There is exactly one tryptophan in this target, and it lies on a strand within the binding site. A tryptophan offers a binder a broad, flat, greasy face, the kind of surface that rewards a side chain of matching character. The protein around it is a DUF6894 domain-containing protein from Sphingomonas, and the sequence shown may be just one domain of it.

Target sequence: MARFILKLRNSPEATKSIECVDLGEARNEAVRHLGRYLSDHPGFVDEGHWQLDIENSVGQSLAHIIVATVIPRSSPIRTDLTANEPGLG

The tryptophan is W50. Around it the target presents a strand running from L62 to V70, rich in greasy residues, and a helix that includes N28, V31, R32, L34 and L38. The binder is a 90-residue minibinder.

Starting binder sequence: SSESEEDISENDVAVAVFIFDGDEEDEEEKIKKVRKAAEELAEEEGAQPGAVFIIDGNLEIDEDLMEALKELVRNLRKTMVKELKKRLQQ

In the starting model, the binder's strand 1 lines up beside the target's strand, with A14, A16, F18 and F20 making backbone hydrogen bonds to the target's V70, A68, I66 and H64. The binder's helix 2 lies over the same strand, and its helix 3 runs against the target's helix. Nothing here has been measured in a laboratory: the structures and the binding effects are all computed.

Each mutant below is compared with the parent sequence, meaning the best design so far. Try guessing before reading each answer.

Is the mutant D12→G, L72→Q, E83→T likely to gain or lose affinity for the target?

Prediction: likely to lose affinity. On helix 3, the binder's L72 rests against the target's V31 and L34. Q72 keeps V31 but trades L34 for R32 and G35. G12 gains a backbone hydrogen bond to the target's S75, and T83 stays against P42 and V45, as E83 did. Perhaps a polar glutamine suits this greasy patch less well, though three swaps arrive together. The parent sequence stays as it was.

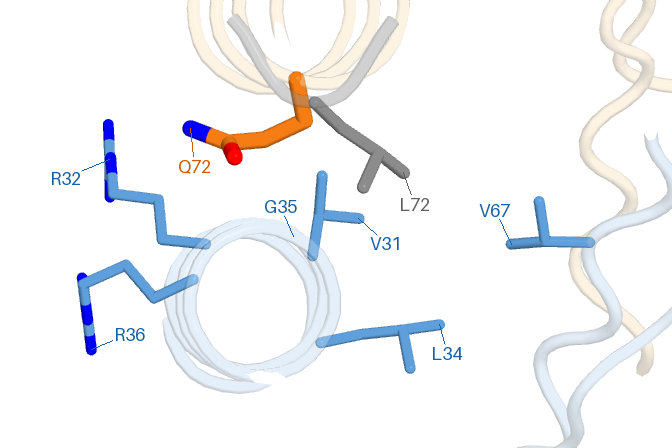
L72→Q on the binder, old side chain in gray and new one in orange, with the target's V31, R32, L34 and G35 among the residues in blue. Each close-up shows one of several predicted models, with close polar atoms joined by dashes; the discussion ignores those that don't recur across predictions.

Is binding to the target better or worse with L65→A and N75→Y?

Prediction: worse. The binder's L65, on helix 3, lies against the target's N28, while A65 just grazes it. Y75 does gain ground, settling on L38 and S39 where N75 made only fleeting contact. Elsewhere the binder's L72 lets go of L34, V13 of T69 and V34 of V67. The small alanine may give up more than the tyrosine returns, but the two swaps are not separated. Neither is kept.

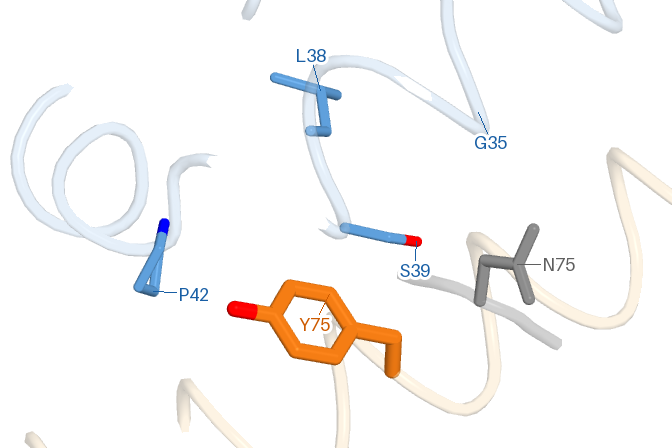
N75→Y on the binder, near the target's G35, L38, S39 and P42.

How would you classify the effect of D7→E with V15→I on interface affinity: enhancing, neutral or detrimental?

Prediction: detrimental. Position 7 has no lasting contact with the target before or after. On strand 1, I15 settles against the target's T69, which V15 only brushed, and the binder's D21 gains a salt bridge with R27. Helix 2 pays, though: E27 loses its hydrogen bond and its contact with Q51, and K30 loses I66. The extra bulk at 15 may disturb the fit nearby. The parent sequence is unchanged.

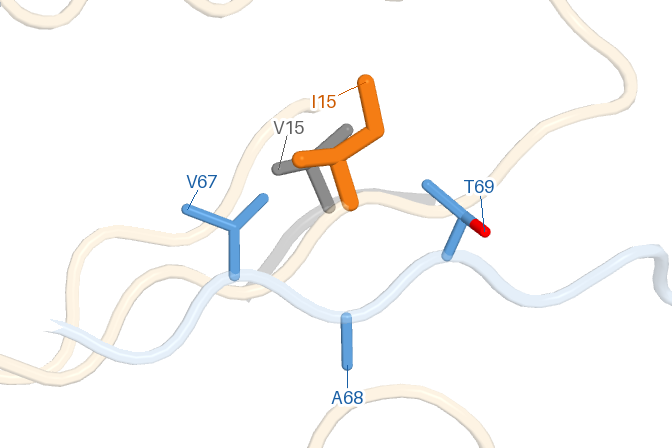
V15→I on the binder, beside the target's V67, A68 and T69.

Does the mutant D21→P, D64→E look likely to gain or lose affinity?

Prediction: likely to gain affinity. At the start of helix 3, D64 merely skims the target's N28 and R32. E64 forms a hydrogen bond to N28, rests against it, and makes a salt bridge with R32. P21 grazes L62 and A63 just as D21 did. A plausible reason is that the longer acid reaches the positively charged arginine, though the proline's share is unknown. Both swaps are carried forward, so the parent sequence now has P21 and E64.

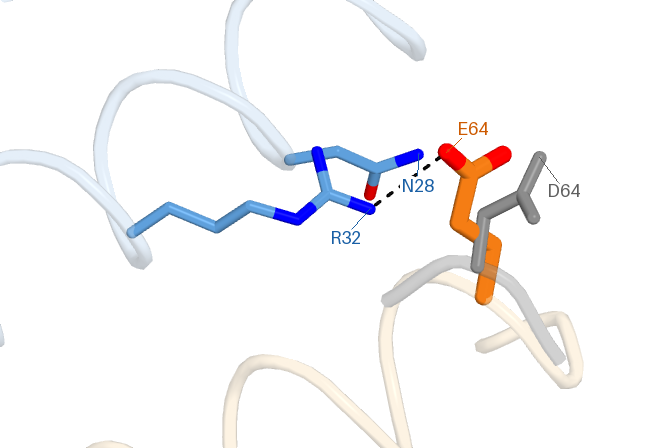
D64→E on the binder, facing the target's N28 and R32.

Is predicted binding better or worse with I8→Y, A16→V and E83→Y?

Prediction: worse. The binder's I8 sits on the target's I71 and I77; Y8 only skims I71 and S75. V16 keeps the backbone bond with A68. Y83 holds P42 but exchanges V45 for G43 and D46. On helix 2, E27 loses its salt bridge with R9 while gaining a hydrogen bond to H64, and K30 loses both H64 and I66. Losing the pairing of opposite charges could well contribute. None of the three swaps is kept.

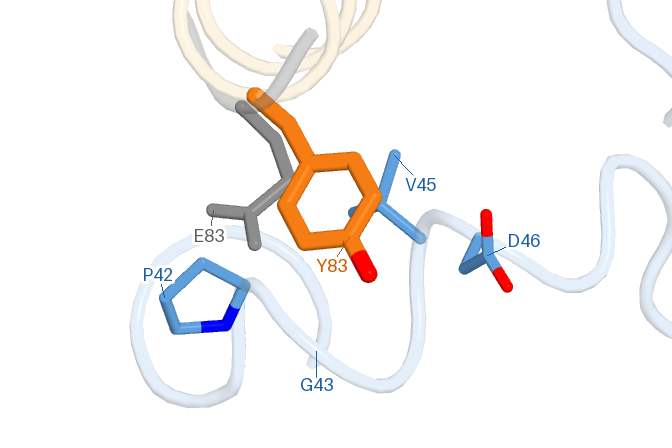
E83→Y on the binder, with the target's P42, G43, V45 and D46.

Enhancing, neutral or detrimental: what is the effect of L59→Y, L65→F and M80→W together?

Prediction: detrimental. The aromatic side chains all find partners: Y59 lies on the target's R27, F65 on R27 and N28, and W80 on V45, T69, I71 and L81, with a hydrogen bond to T69. Against that, the binder's V15 loses T69 and E64 loses its hydrogen bond to N28. On balance the contacts do not explain the drop, a reminder that more contact need not mean a better predicted binder. The parent sequence stands.

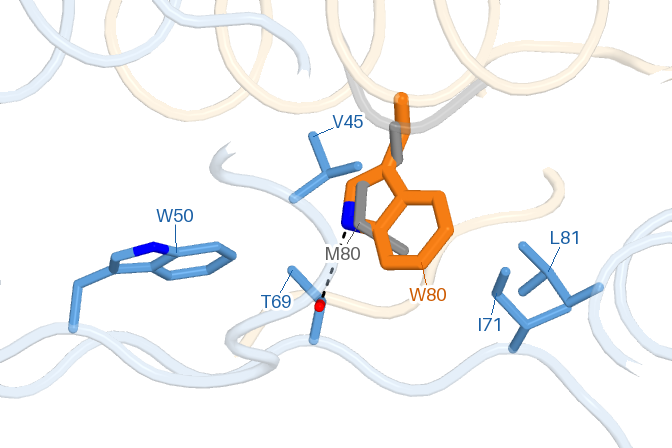
M80→W on the binder, with the target's V45, W50, T69, I71 and L81.

Is the mutant F18→S, E39→R likely to gain or lose affinity for the target?

Prediction: likely neither; affinity probably holds. On strand 1, S18 keeps the backbone hydrogen bond with the target's I66 that F18 makes. On helix 2, R39 only grazes V70, where E39 rested against it, and the binder's F20 loses its contact with H64. It seems that position 18 contributes mainly through its backbone, so the side chain can shrink and turn polar. The parent sequence keeps F18 and E39.

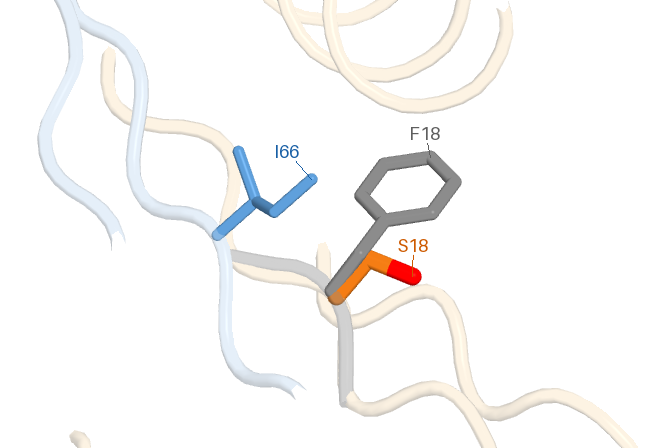
F18→S on the binder, next to the target's I66.

Is binding to the target better or worse with E3→L, D7→F and K30→M?

Prediction: better. On helix 2, K30 has a hydrogen bond to the target's H64 and lies against I66. M30 gives up that bond but rests on both residues. Nearby, the backbones of the binder's G22 and E24 gain hydrogen bonds to H64. There are costs: I31 loses Q51, and E27 ends up near the like-charged D53. L3 and F7 make no lasting contact. Greasy methionine may suit I66 better than charged lysine does. All three swaps are carried forward, joining P21 and E64.

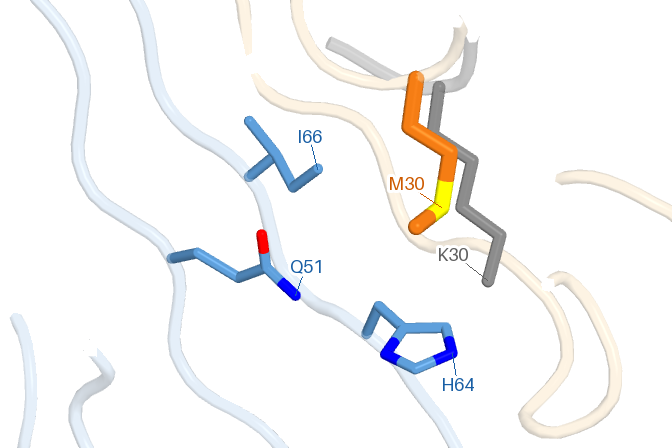
K30→M on the binder, with the target's Q51, H64 and I66.

How does F18→Y with E24→D affect interface affinity: enhancing, neutral or detrimental?

Prediction: detrimental, and by a large margin. Y18 keeps its backbone bond with the target's I66. D24, in the loop before helix 2, loses the backbone hydrogen bond to H64 that E24 makes, and the binder's M30 lets go of both H64 and I66. A68 picks up R32, a small consolation. Since even serine is tolerated at 18, the lost hold on H64 is the likelier culprit, though no mutant tests E24→D alone. The parent sequence stays.

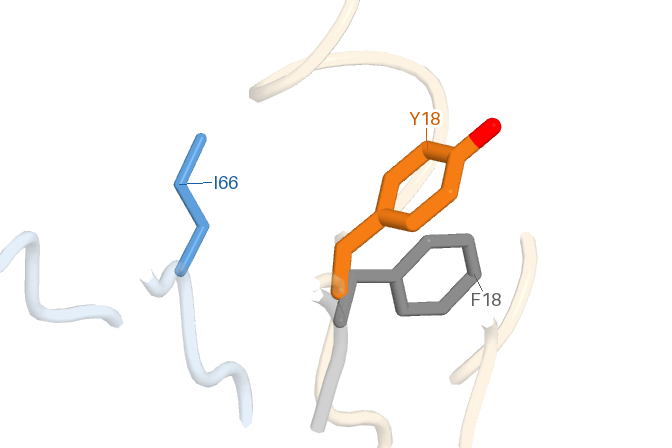
F18→Y on the binder, next to the target's I66.

Would the mutant S4→P, L76→I, L84→Y be expected to gain or lose affinity?

Prediction: likely neither; affinity probably holds. On helix 3, the binder's L76 touches the target's L38, W50 and T69. I76 keeps L38 but swaps the other two for F44. I8 gains I71, while positions 4 and 84 have no lasting contact before or after. Isoleucine is about as greasy as leucine and similar in size, which may be why the change costs so little. The parent sequence is retained.

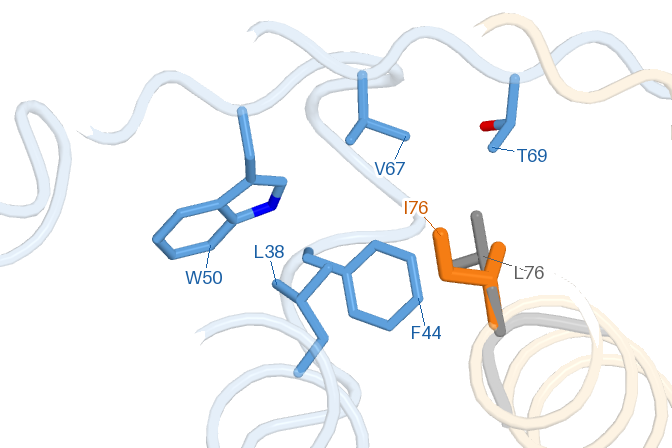
L76→I on the binder, with the target's L38, F44, W50, V67 and T69.

Is binding to the target better or worse with F20→N, N75→Q and E83→Y?

Prediction: far worse. At the end of strand 1, N20 keeps the backbone bond with the target's H64 but loses the side-chain contacts F20 makes with H64 and I66. E24 loses its backbone bond to H64, and V34 loses V67. Gains elsewhere do not compensate: Q75 rests on G35, and Y83 reaches G43 and D46, with a hydrogen bond to D46. A small polar asparagine probably cannot stand in for a large greasy ring. None of these swaps is kept.

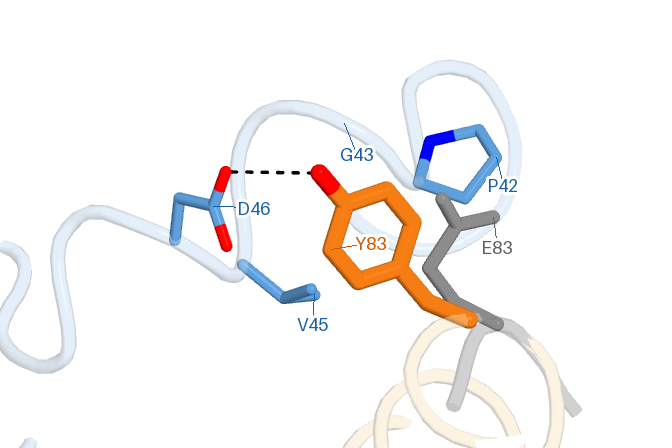
E83→Y on the binder, in a new background, with the target's P42, G43, V45 and D46.

Enhancing, neutral or detrimental: how does the mutant F7→D, S9→T, E64→D rate?

Prediction: neutral. Two of these swaps undo earlier ones. D64 only skims the target's N28, without the hydrogen bond E64 makes. T9 loses S9's faint touch on I77, and position 7 has no lasting contact either way. The bond to N28 may therefore be worth little, which tempers any credit given to E64 earlier. The parent sequence keeps F7, S9 and E64.

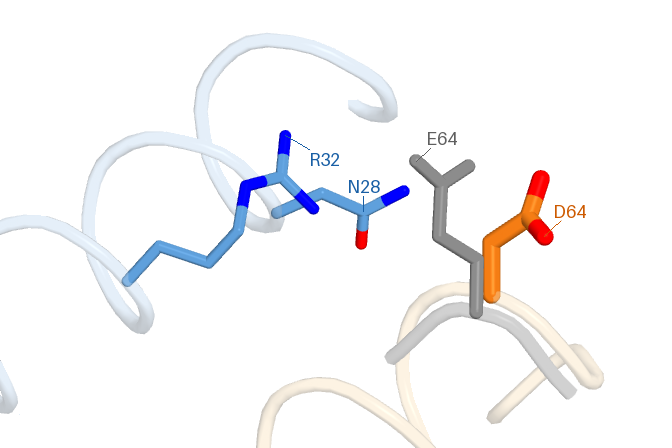
E64→D on the binder, with the target's N28 and R32.

Is F20→L, combined with E24→R and L76→Y, likely to raise or lower affinity for the target?

Prediction: likely to lose affinity, and heavily. L20 keeps the backbone bond with the target's H64, but its side chain no longer rests on H64 or I66. The backbone bonds from G22 and E24 to H64 vanish, and M30 loses I66. Y76 looks busy by contrast, touching L38, F44, V67 and T69 and adding a hydrogen bond to T69, though it leaves W50. Leucine is greasy but lacks phenylalanine's broad ring, which may matter here. The parent sequence stays.

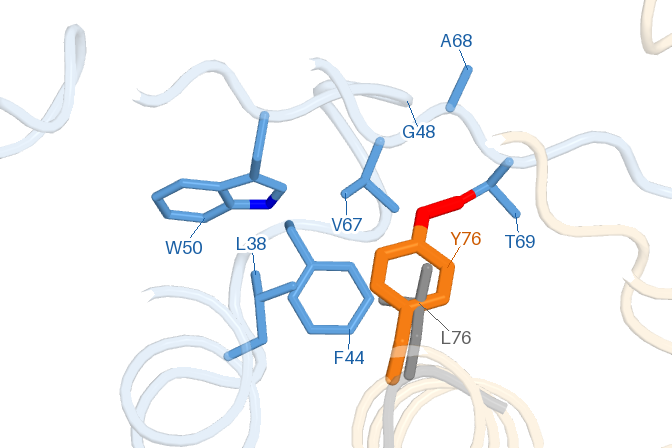
L76→Y on the binder, with the target's L38, F44, W50, V67 and T69 among the residues drawn.

Is predicted binding better or worse with E44→A and N75→M?

Prediction: neither; about unchanged. On helix 3, M75 rests against the target's G35 and R36, where N75 only brushed G35 and S39. T79 gains a hydrogen bond to S39 and M80 gains I71, but E64 loses its bond to N28 and L76 loses W50. Position 44 makes no lasting contact. Gains and losses may simply offset each other. Neither swap is adopted.

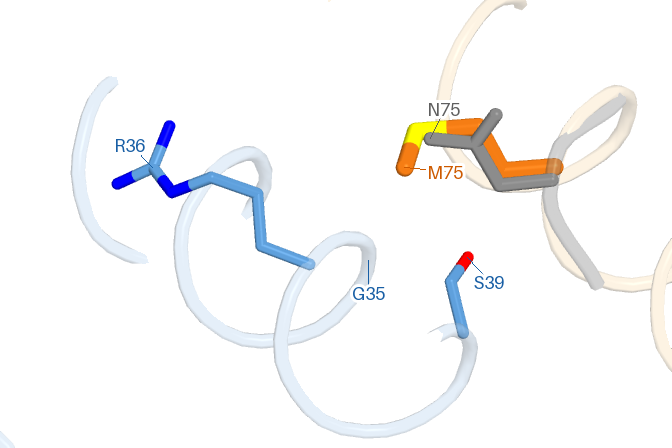
N75→M on the binder, with the target's G35, R36 and S39.

How would you class V15→T with L88→F: enhancing, neutral or detrimental?

Prediction: neutral. On strand 1, T15 stays against the target's T69, just as V15 does. Position 88, near the end of helix 3, makes no lasting contact with either side chain. Threonine is close to valine in size, so the fit probably survives the added polarity. The parent sequence keeps V15 and L88.

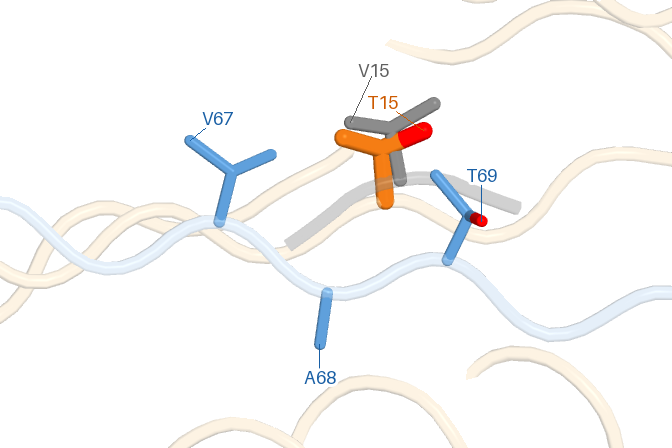
V15→T on the binder, beside the target's V67, A68 and T69.

Is the mutant E39→A, E43→I likely to gain or lose affinity?

Prediction: likely neither; affinity probably holds. On helix 2, A39 only skims the target's V70, where E39 rests against it. Position 43 has no lasting contact before or after. The binder's R35 picks up H49, and A38 picks up T69. Arginine at 39 was also tolerated, so the side chain there seems to matter little. The parent sequence is unchanged.

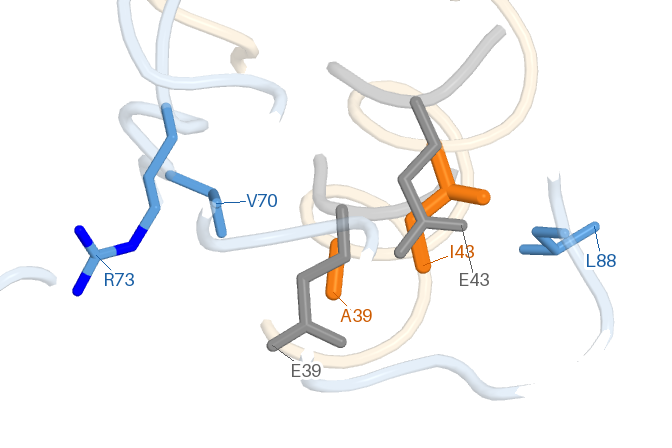
E39→A and E43→I on the binder, with the target's V70, R73 and L88.

Is binding to the target better or worse with F18→L, E24→D and M30→L?

Prediction: far worse. L18 keeps the backbone bond with the target's I66 and even adds side-chain contact with it. D24, however, loses the backbone bond to H64, and L30 only grazes I66 and leaves H64, both of which M30 covers. M80 gains I71. Leucine is shorter than methionine, so it may not reach as far, but the swaps at 24 and 30 cannot be told apart here. The parent sequence stays.

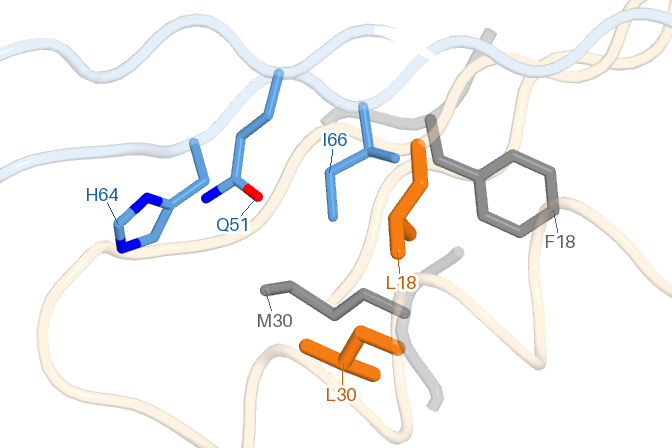
F18→L and M30→L on the binder, with the target's Q51, H64 and I66.

What is the effect of V34→F with A47→F on interface affinity: enhancing, neutral or detrimental?

Prediction: detrimental, by a large margin. On helix 2, V34 rests against the target's I66, V67 and A68; F34 keeps only I66. The backbones of G22 and E24 lose their bonds to H64, and M30 loses H64 too. F47 does gain V70, and the binder's F18, E43 and A68 gain I66, R73 and R32. The larger ring at 34 may be too bulky for the space valine fills. Neither swap is kept.

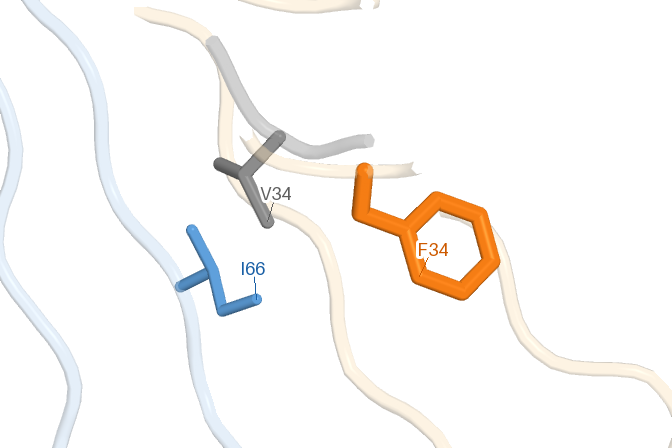
V34→F, with the old binder laid onto the new pose, near the target's I66.

Does the mutant L65→V, A68→K look likely to gain or lose affinity for the target?

Prediction: likely to lose affinity. On helix 3, V65 still rests on the target's N28, and K68 touches N28 as well as V31, where A68 has V31 alone. E60 gains a backbone bond to R27 and L72 gains G35, but L59 loses R27 and L76 loses W50. The lysine may be unwelcome because it brings positive charge to a stretch of the target that already carries R27 and R32. The parent sequence is retained.

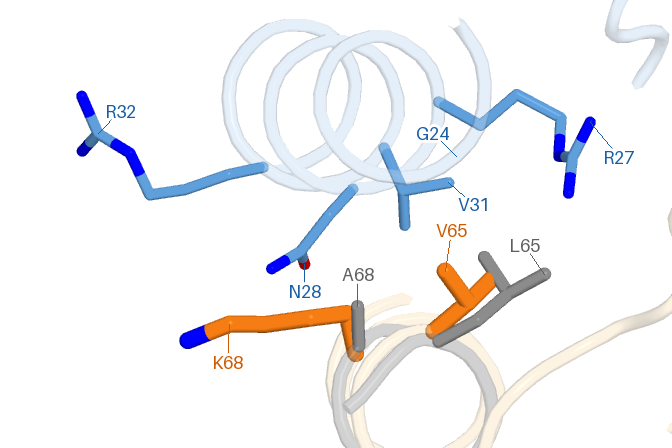
L65→V and A68→K on the binder, with the target's R27, N28, V31 and R32 among the residues drawn.

The best design overall is therefore the parent sequence that carries P21, E64, L3, F7 and M30. It is predicted to bind far better than the starting design, and its modelled interface is a confident one.

Final binder sequence: SSLSEEFISENDVAVAVFIFPGDEEDEEEMIKKVRKAAEELAEEEGAQPGAVFIIDGNLEIDEELMEALKELVRNLRKTMVKELKKRLQQ

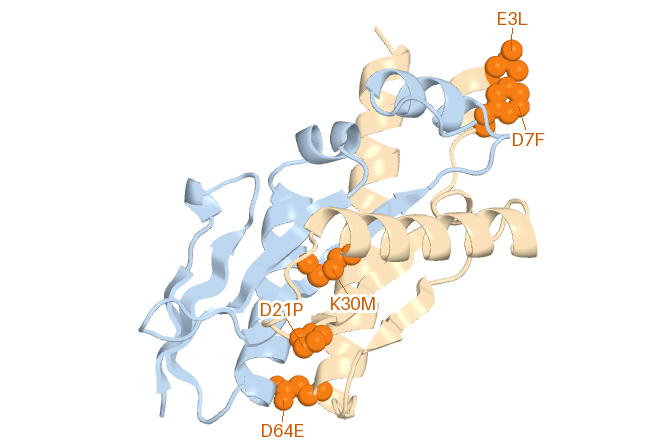
The whole final complex, target in pale blue and binder in pale orange, with the side chains that differ from the start as orange spheres.

What does this target want from a binder? The predictions favor a strand laid beside the target's own, with backbone bonds from positions 14, 16, 18 and 20 to V70, A68, I66 and H64. Position 20 appears to want phenylalanine: asparagine and leucine both came with large losses, though always in company. Position 18 is freer, since serine was tolerated. Position 15 suits a compact side chain such as valine or threonine.

The region around the target's H64 deserves the most care. Every mutant predicted to fall far behind also lost the backbone bond from position 24 to H64. That is a correlation, not proof, but it argues for keeping E24. Methionine at 30 and valine at 34 cover the neighboring greasy surface, and E27 offers a negative charge to R9. Position 39 tolerates change.

Along helix 3, the predictions favor greasy side chains at 65, 69 and 72 against the target's helix, and leucine or isoleucine at 76, close to W50. An acid at 64 faces N28 and R32, with glutamate and aspartate hard to separate, and R87 pairs with D46. What to avoid, with the doubt that combined swaps leave, is polarity at 72, positive charge at 68, a bulky ring at 34, and large aromatics added merely to collect contacts.